# A nanobody against the strands and loops of a bacterial PF04002 protein

The site on this bacterial PF04002 family protein posed a problem of mixed chemistry. Its strands presented leucine, valine and methionine side chains with an aspartate among them, while the surrounding loops and helix carried charges of both signs. A binder had to cover the greasy surface without leaving polar groups buried and unpaired.

Target sequence: MFMVLYLDNQHRLLESETLFAGSVNHVQVHSREVVKSALRFNAAAVVLAHNHPSGDPEPSQCDRNITGRLKEALELVDVKTLDHLVVGRDGIVSFAERGWL

Starting nanobody (VHH): QVQLVESGGGLVQAGGSLRLSCAASGFTSRISLTAWFRRAPGKEREFVAYILSTSGSTEYTDSVKGRFTISRDHAKNTVSLQMNSLRPEDTAVYYCAKVMYRGVRTYQYWGQGTRVTVSA

In silico complex, binder last:
Amino acid sequence: MFMVLYLDNQHRLLESETLFAGSVNHVQVHSREVVKSALRFNAAAVVLAHNHPSGDPEPSQCDRNITGRLKEALELVDVKTLDHLVVGRDGIVSFAERGWL
Amino acid sequence: QVQLVESGGGLVQAGGSLRLSCAASGFTSRISLTAWFRRAPGKEREFVAYILSTSGSTEYTDSVKGRFTISRDHAKNTVSLQMNSLRPEDTAVYYCAKVMYRGVRTYQYWGQGTRVTVSA
């Protein structure tokens, strides 16, 4: 499960959405939908979250690619991507802590 | 300084229940993720459950689905893990971990753990 939290300037939750549960072909569609939702909710920032509960918490190349594409799209409309959290089998990985954002 | 304090561990018979609590003191943030992990004797730490405190969304590892419930109390700034129908295999030290934000910086905190022993 891959989720987006839409936040205001004070990091209060405006809304949340589930993006996808395993389709590789929806990356571009999800970027457009995330931007549409961010604008509709008047979001200032987002946090991304997903889980690998039975697997390695290390983000996949796919995870890194979709995060990068979402970050780029949201920056064009002045929405910050604060972090992407991956909850894995033995820990939590933060993209922000890794310097990937 | 943020501190995470787990409580509620103890000794219980198989089939019994325990409720663990994870209380955060000090700085808190509106956006947070709280997770429970456990380490059984001689095994690696494993994920149990998490809750996104902002939205209330939850996830569980398969072996605890239907038996454990993670929940939050905004007023007390606590996250609880209700553990029902306990089995000897649930014997472990349970740790809470919390990811919080201060401005643009991300902070991850871990508690010291609370021991749960489930006897046959």
């Amino acid at each position: 499960m891959f989720m987006v939290l839409y936040l205001d300037n004070q990091h209060r939750l405006l809304e949340s959405e589930t993006l996808f549960a395993g389709s590789v072909n929806h990356v571009q569609v999800h970027s457009r939908e995330v931007v549409k939702s961010a604008l509709r909710f008047n979001a200032a920032a987002v946090v991304l979250a997903h889980n690998h509960p039975s697997g390695d918490p290390e983000p996949s190349q796919c995870d890194r690619n979709i995060t990068g594409r979402l970050k780029e799209a949201l920056e064009l409309v002045d929405v910050k991507t604060l972090d992407h959290l991956v909850v894995g089998r033995d820990g939590i990985v933060s993209f922000a802590e890794r310097g990937w954002l | 300084q943020v501190q995470l304090v787990e409580s509620g561990g103890g000794l219980v018979q198989a089939g019994g229940s325990l409720r663990l609590s994870c209380a955060a003191s000090g700085f808190t943030s509106r956006i947070s993720l709280t997770a429970w992990f456990r380490r059984a004797p001689g095994k690696e730490r494993e994920f149990v459950a998490y809750i996104l405190s902002t939205s209330g969304s939850t996830e569980y590892t398969d072996s605890v689905k239907g038996r454990f419930t993670i929940s939050r109390d905004h007023a007390k700034n606590t996250v609880s893990l209700q553990m029902n129908s306990l089995r000897p295999e649930d014997t472990a030290v349970y740790y809470c971990a919390k990811v919080m934000y201060r401005g643009v910086r991300t902070y991850q905190y871990w508690g010291q753990g609370t021991r749960v022993t489930v006897s046959a």

The structures and binding effects described here were all predicted by computation, and none was checked by experiment. Residues are numbered sequentially along each chain, without an antibody numbering scheme.

In the starting model, CDR1 lay against the target's Gln10 to Arg12 loop, CDR2 covered strand residues near its N terminus, and CDR3 reached its Asp83 and Ile92. The nanobody framework met the target's loop around Arg89. Each candidate was made from, and compared with, the best design at that point, called the parent sequence. Swaps always refer to the nanobody.

## CDR2 and the target's N-terminal region

The first candidate combined Leu52Asp and Glu59Met. Leu52 had rested on target Ala49, and Glu59 on target Met1. Computed binding went down steeply. No reliable pose emerged, so there were no new contacts to read. The cost of pressing a carboxylate against a nonpolar strand was a plausible cause, though the two swaps were not separated.

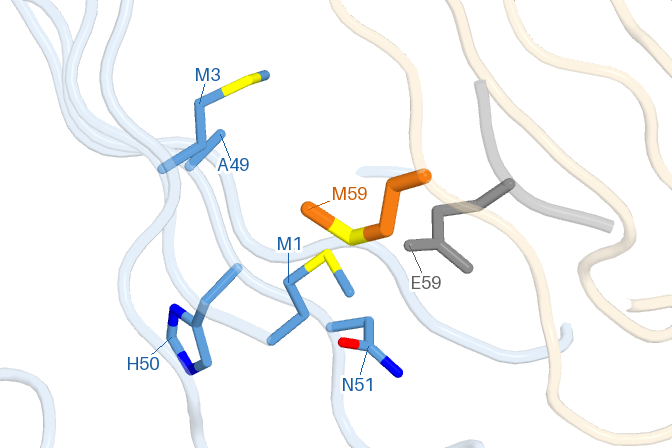
Glu59Met near target Met1, Met3 and Asn51, with the old side chain in gray, the new one in orange and target residues in blue. Here and below, any dashes link polar atoms that lie close in one sampled model; the text goes by what most predictions agree on, which may be fewer bonds.

Thr54Ala came with Glu59Val. Thr54 had leaned on target Leu13, while Glu59 lay against target Met1. Computed binding went up, and this candidate became the parent sequence. Ala54 only grazed target Leu5 and Leu13, Val59 kept the Met1 contact, and the nanobody's Thr106 met target Glu97. Shedding polar groups beside nonpolar side chains may have helped, but the contacts offered no clear explanation.

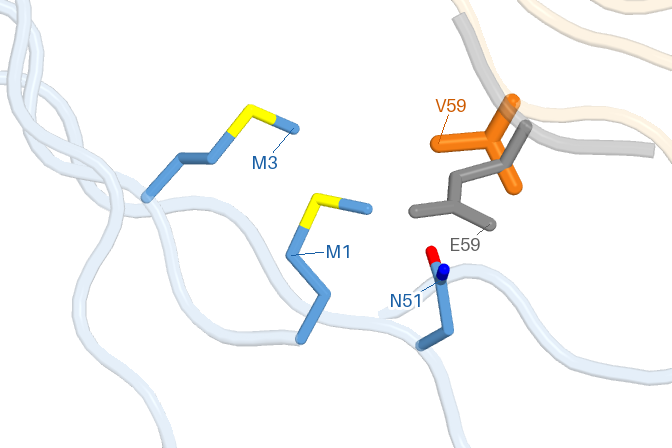
Glu59Val beside target Met1, Met3 and Asn51.

## CDR1 and the patch around target Leu7

Ile31Tyr was paired with Gln108Leu in CDR3. Ile31 had nestled against target Leu7 and His11, and Gln108 had hydrogen-bonded to the backbone of target Ile92. Computed binding went down a long way, and the nanobody could not be placed with confidence. Tyrosine may have been too bulky, and a leucine side chain cannot form a hydrogen bond, so either swap could have been responsible.

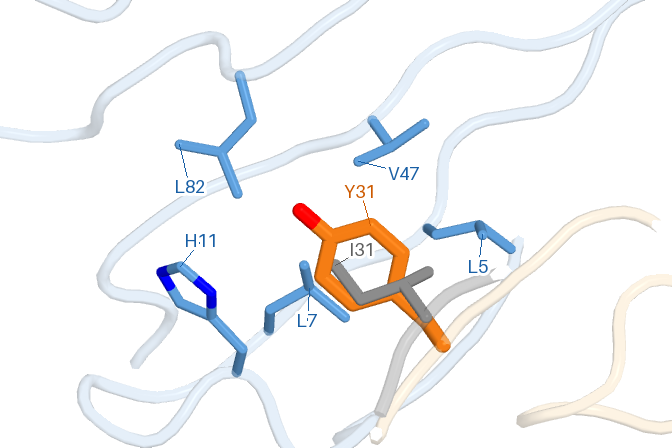
Ile31Tyr among target Leu5, Leu7, His11 and Val47.

Another candidate joined Ile31Asn to Leu52Phe, replacing the isoleucine on target Leu7 and His11 and a leucine that in this parent touched target Met3. The result was a large drop in computed binding. Asn31 kept both neighbors and bonded to the His11 backbone, while Phe52 spread over target Met3, Leu5 and Ala49. However, the nanobody's Arg30 lost its hold on target Gln10 and His11, and its Leu33 left target Val87. The amide or the larger ring probably made local contacts at the expense of the wider fit.

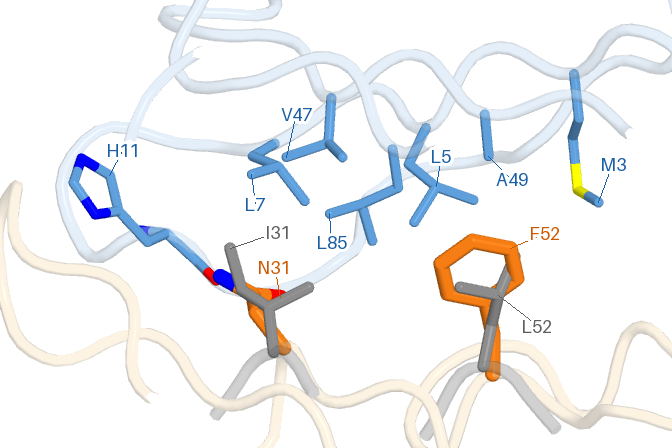
Ile31Asn and Leu52Phe with target Met3, Leu5, Leu7, His11 and Ala49.

## CDR3 and CDR2 across the strands

Val59Glu restored the original glutamate, alongside Val104Asp in CDR3. Val59 had sat on target Met1, and Val104 had scarcely reached target Lys80. Computed binding went up, and both swaps passed into the parent sequence. Glu59 still touched Met1, and Asp104 now lay against Lys80. An acid beside a lysine suggested favorable electrostatics, although its share of the gain was not isolated.

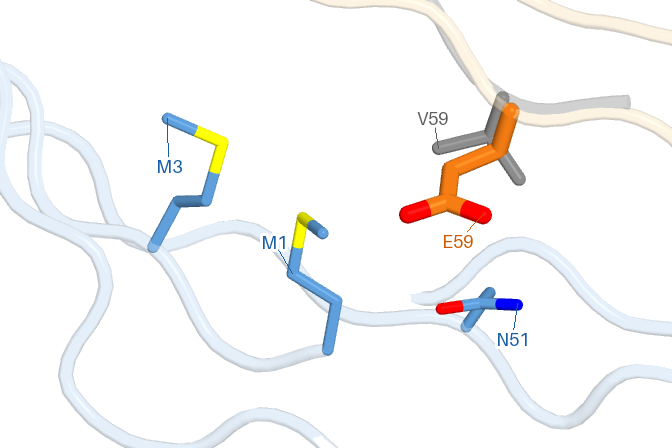
Val59Glu next to target Met1, Met3 and Asn51.

Glu59Trp and Tyr101Phe followed. Glu59 had contacted target Met1, while Tyr101 had touched target Leu82 and Asp83 and hydrogen-bonded to the latter. With this pair, computed binding went down. Trp59 reached target Met1 and Asn51, and Phe101 lay against target Val47 and Asp83 without the hydrogen bond. The nanobody's Thr106 picked up a bond to Asp83, and its Gln108 lost one to target Glu97. The tyrosine hydroxyl may have been the better partner for the aspartate, but the tryptophan could also have carried a cost.

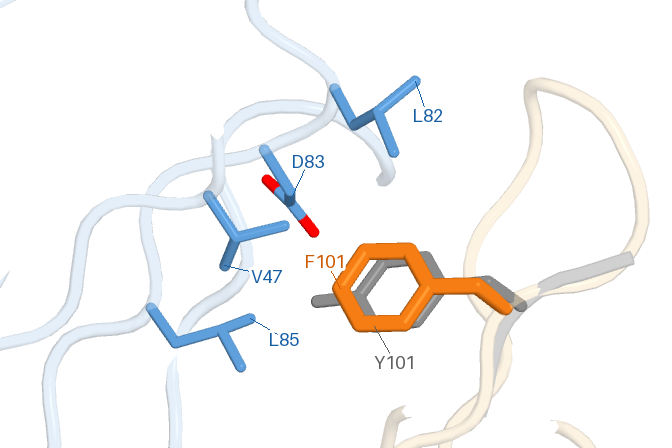
Tyr101Phe with target Val47, Leu82, Asp83 and Leu85.

Leu52Ile was made alone, at a leucine then resting on target Ala49. Computed binding held about level, and the parent sequence was kept. Ile52 touched target Leu5 instead, apparently trading one small hydrophobic contact for another of similar worth.

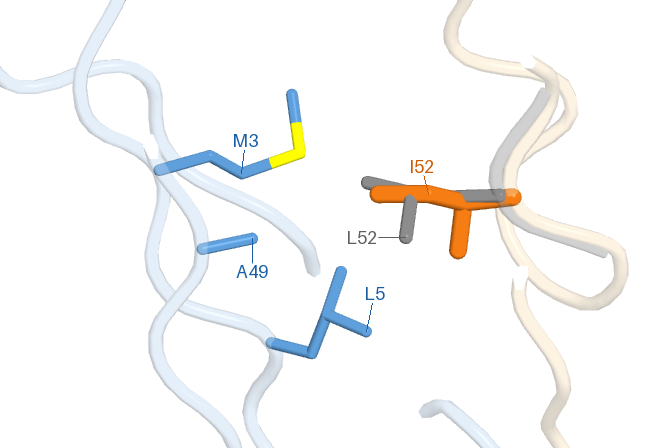
Leu52Ile beside target Met3, Leu5 and Ala49.

Ala54Ile was combined with Gln108Leu. Ala54 had touched target Leu13, and Gln108 had bonded to both target Glu97 and the Ile92 backbone. Computed binding went down sharply. Ile54 stayed on Leu13, but Leu108 made neither bond and only brushed those residues. Added contacts from the nanobody's Ile31 to target His11 and Val47 did not compensate. Both candidates carrying Leu108 had fared badly, which pointed toward the missing amide without proving it.

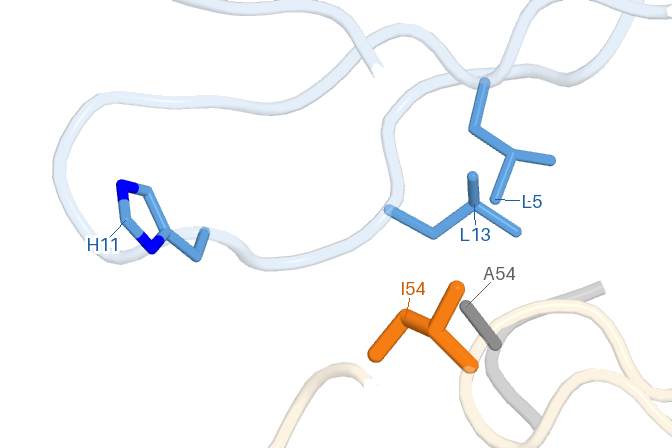
Ala54Ile near target Leu5, His11 and Leu13.

## Around target Asp83 and the Gln10 to Leu13 loop

Arg30Gln was tried with Tyr101Met. Arg30 had bonded to the backbone of target Gln10 and lain against His11 and the like-charged Arg12. Tyr101 had touched target Leu82 and bonded to Asp83. Computed binding went down. Gln30 hardly reached target Arg12 and Leu13, and Met101 left Asp83 to lie among target Leu7, His11 and Leu82. The nanobody gained hydrogen bonds from Tyr50 to target Asn51 and from the Gly103 backbone to His11, but lost the Gln108 bond to Glu97. Giving up the original polar contacts seemingly outweighed these gains and any relief of repulsion.

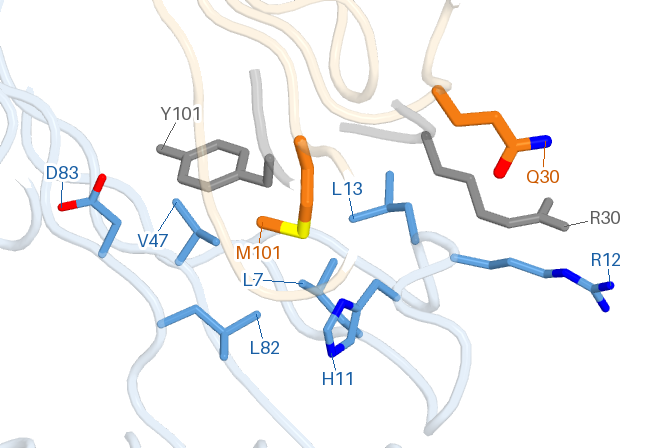
Tyr101Met and Arg30Gln with target Leu7, His11, Arg12, Leu82 and Asp83.

Tyr101Arg and Gln108Trp replaced the side chain bonded to target Asp83 and the one bonded to target Ile92 and Glu97. Computed binding went far down, leaving no trustworthy model of the complex. Arginine might have seemed a natural partner for aspartate, but it may have suited the nonpolar surroundings poorly, and tryptophan could not reproduce glutamine's compact amide.

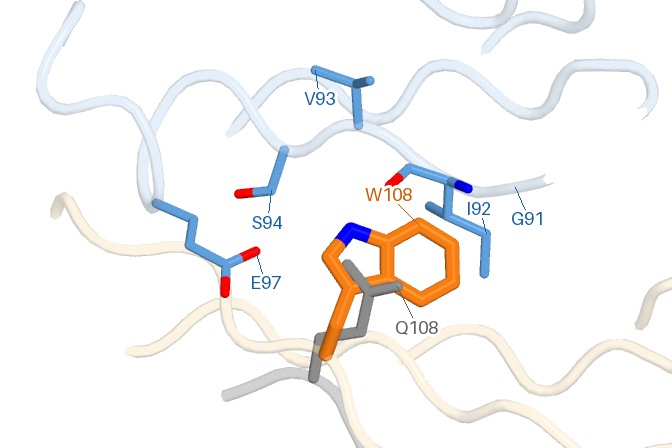
Gln108Trp, laid onto the parent's pose, near target Gly91, Ile92, Ser94 and Glu97.

Ala54Asp and Ser55Asp placed adjacent acids in CDR2. Ala54 had rested on target Leu13, while Ser55 had only skimmed target Leu5, Leu13 and Ser16. Computed binding went down by a wide margin. Both aspartates contacted Leu13, Asp55 bonded to Ser16, and the nanobody's Gln108 again lost its bond to target Glu97. One new hydrogen bond probably could not repay stripping water from two charges beside a leucine.

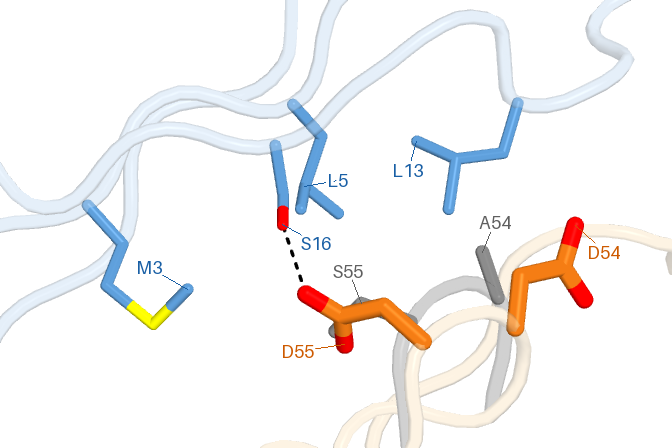
Ser55Asp and Ala54Asp with target Met3, Leu5, Leu13 and Ser16.

Arg30Glu was paired with Ser55His, changing the arginine that bonded to target Gln10 near Arg12 and the serine that lightly touched the Leu13 patch. Computed binding was essentially unchanged, so neither swap was retained. Glu30 lay against target His11 and Arg12 without the backbone bond. His55 touched target Met3 and bonded to Ser16, and the nanobody's Ile31 gained target Leu5. Better charge matching and the added contacts may have balanced the lost bond.

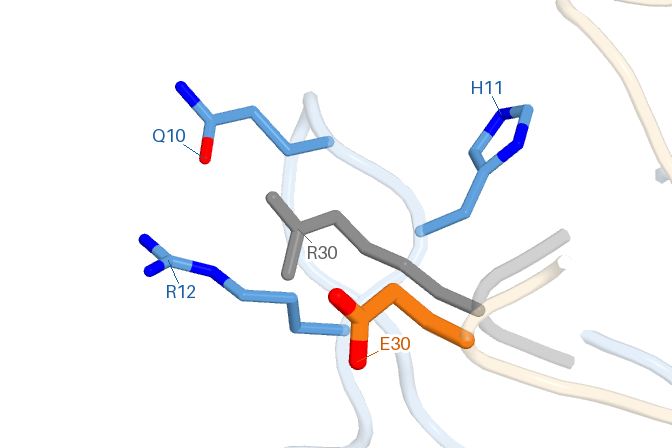
Arg30Glu beside target Gln10, His11 and Arg12.

## The helix edge and the neighboring strands

Thr106Pro changed a single CDR3 residue that had made only glancing contact with target Asp83, Ser94, Ala96 and Glu97. Computed binding went up, and the proline joined the parent sequence. Pro106 settled against Ala96 and Glu97 in the target's helix. The nanobody's Asp104 gained a hydrogen bond to target His11 and contact with Leu82, and its Leu52 reached target Met3. Proline may have both filled space and steadied the loop. The bond from Gln108 to Glu97 disappeared here too, suggesting that it was dispensable.

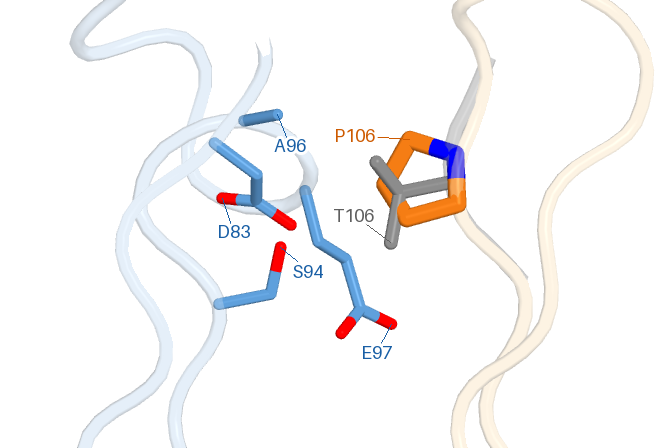
Thr106Pro with target Asp83, Ser94, Ala96 and Glu97.

Ile31Leu and Leu52Lys then altered the residues lying on target Leu7 and on target Met3 and Ala49, respectively. Computed binding went down heavily, and no dependable pose was found. A charge on the hydrophobic strands was the likelier culprit, as with Asp52, although the changed branching at position 31 could not be excluded.

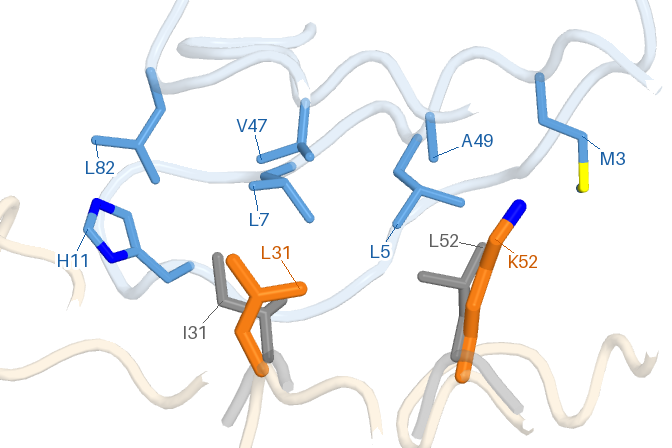
Ile31Leu and Leu52Lys among target Met3, Leu5, Leu7, Val47 and Ala49.

## CDR3 along target Lys80 to Asp83

Tyr101Lys, on its own, replaced the tyrosine that lay against target Asp83 and hydrogen-bonded to it. Computed binding went down greatly, and the arrangement of the complex became uncertain. An opposite charge was therefore not enough in the model. The position seemed to prefer a rigid ring carrying a neutral hydrogen-bond donor.

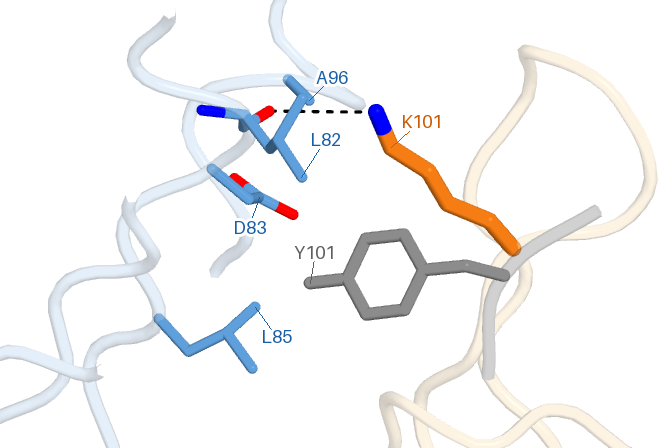
Tyr101Lys near target Leu82, Asp83, Leu85 and Ala96.

Ser55Phe was combined with Asp104Asn. Ser55 had sat at the fringe of target Leu5, Leu13 and Ser16. Asp104 by now formed a salt bridge with target Lys80, besides touching Leu82 and bonding to His11. Computed binding went down. Phe55 met Leu13, and the nanobody's Leu52 shifted from target Ala49 to Leu5. Asn104 kept everything except the salt bridge, making the lost charge a reasonable explanation, though the phenylalanine may have contributed.

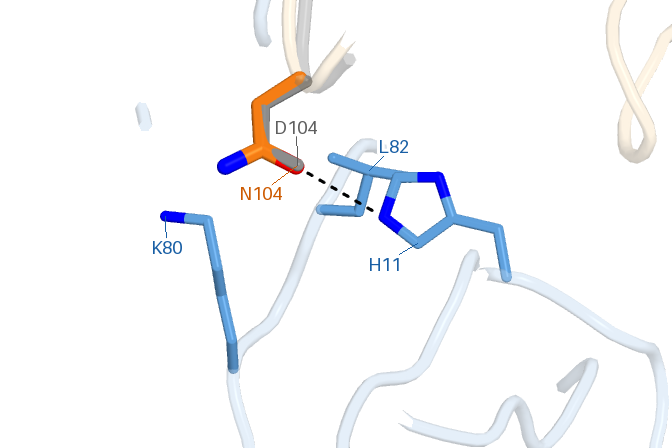
Asp104Asn beside target His11, Lys80 and Leu82.

## The whole interface

The best design overall was the Thr106Pro candidate, which also carried Thr54Ala and Val104Asp. Its computed binding stood far above that of the start, and its interface was predicted with confidence.

Final sequence: QVQLVESGGGLVQAGGSLRLSCAASGFTSRISLTAWFRRAPGKEREFVAYILSASGSTEYTDSVKGRFTISRDHAKNTVSLQMNSLRPEDTAVYYCAKVMYRGDRPYQYWGQGTRVTVSA

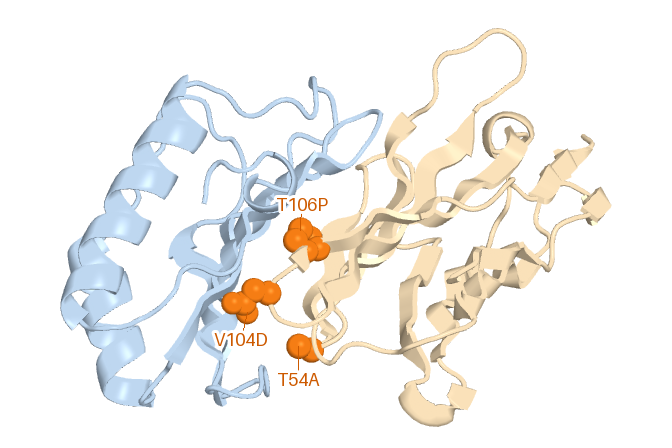
The whole final complex, with the target in pale blue, the nanobody in pale orange and side chains that differ from the start as orange spheres.

The predictions favored aliphatic side chains over the target's strands: isoleucine at nanobody position 31, and leucine or isoleucine at 52. Leu33, Tyr50 and Val99 covered the target surface around Leu85, Val87 and Ile92, while framework Phe37, Glu44, Arg45 and Phe47 held the target's Arg89 loop. Neither of those groups was varied, so their preferences remained unknown.

In CDR3, the models favored tyrosine at 101 for target Asp83, glutamine at 108 for the target's Ile92 backbone, aspartate at 104 for target Lys80, and proline at 106 against the helix. Of these, only positions 101 and 106 had support from single swaps. Alanine served at 54, and positions 30, 55 and 59 accepted some substitutions. The predictions argued against charges at 52 or on the 54 and 55 pair, basic residues at 101, and hydrophobic replacements at 108. On the whole, they favored nonpolar cover for the strands, neutral hydrogen-bonding groups within that cover, and charge where a target loop offered a partner.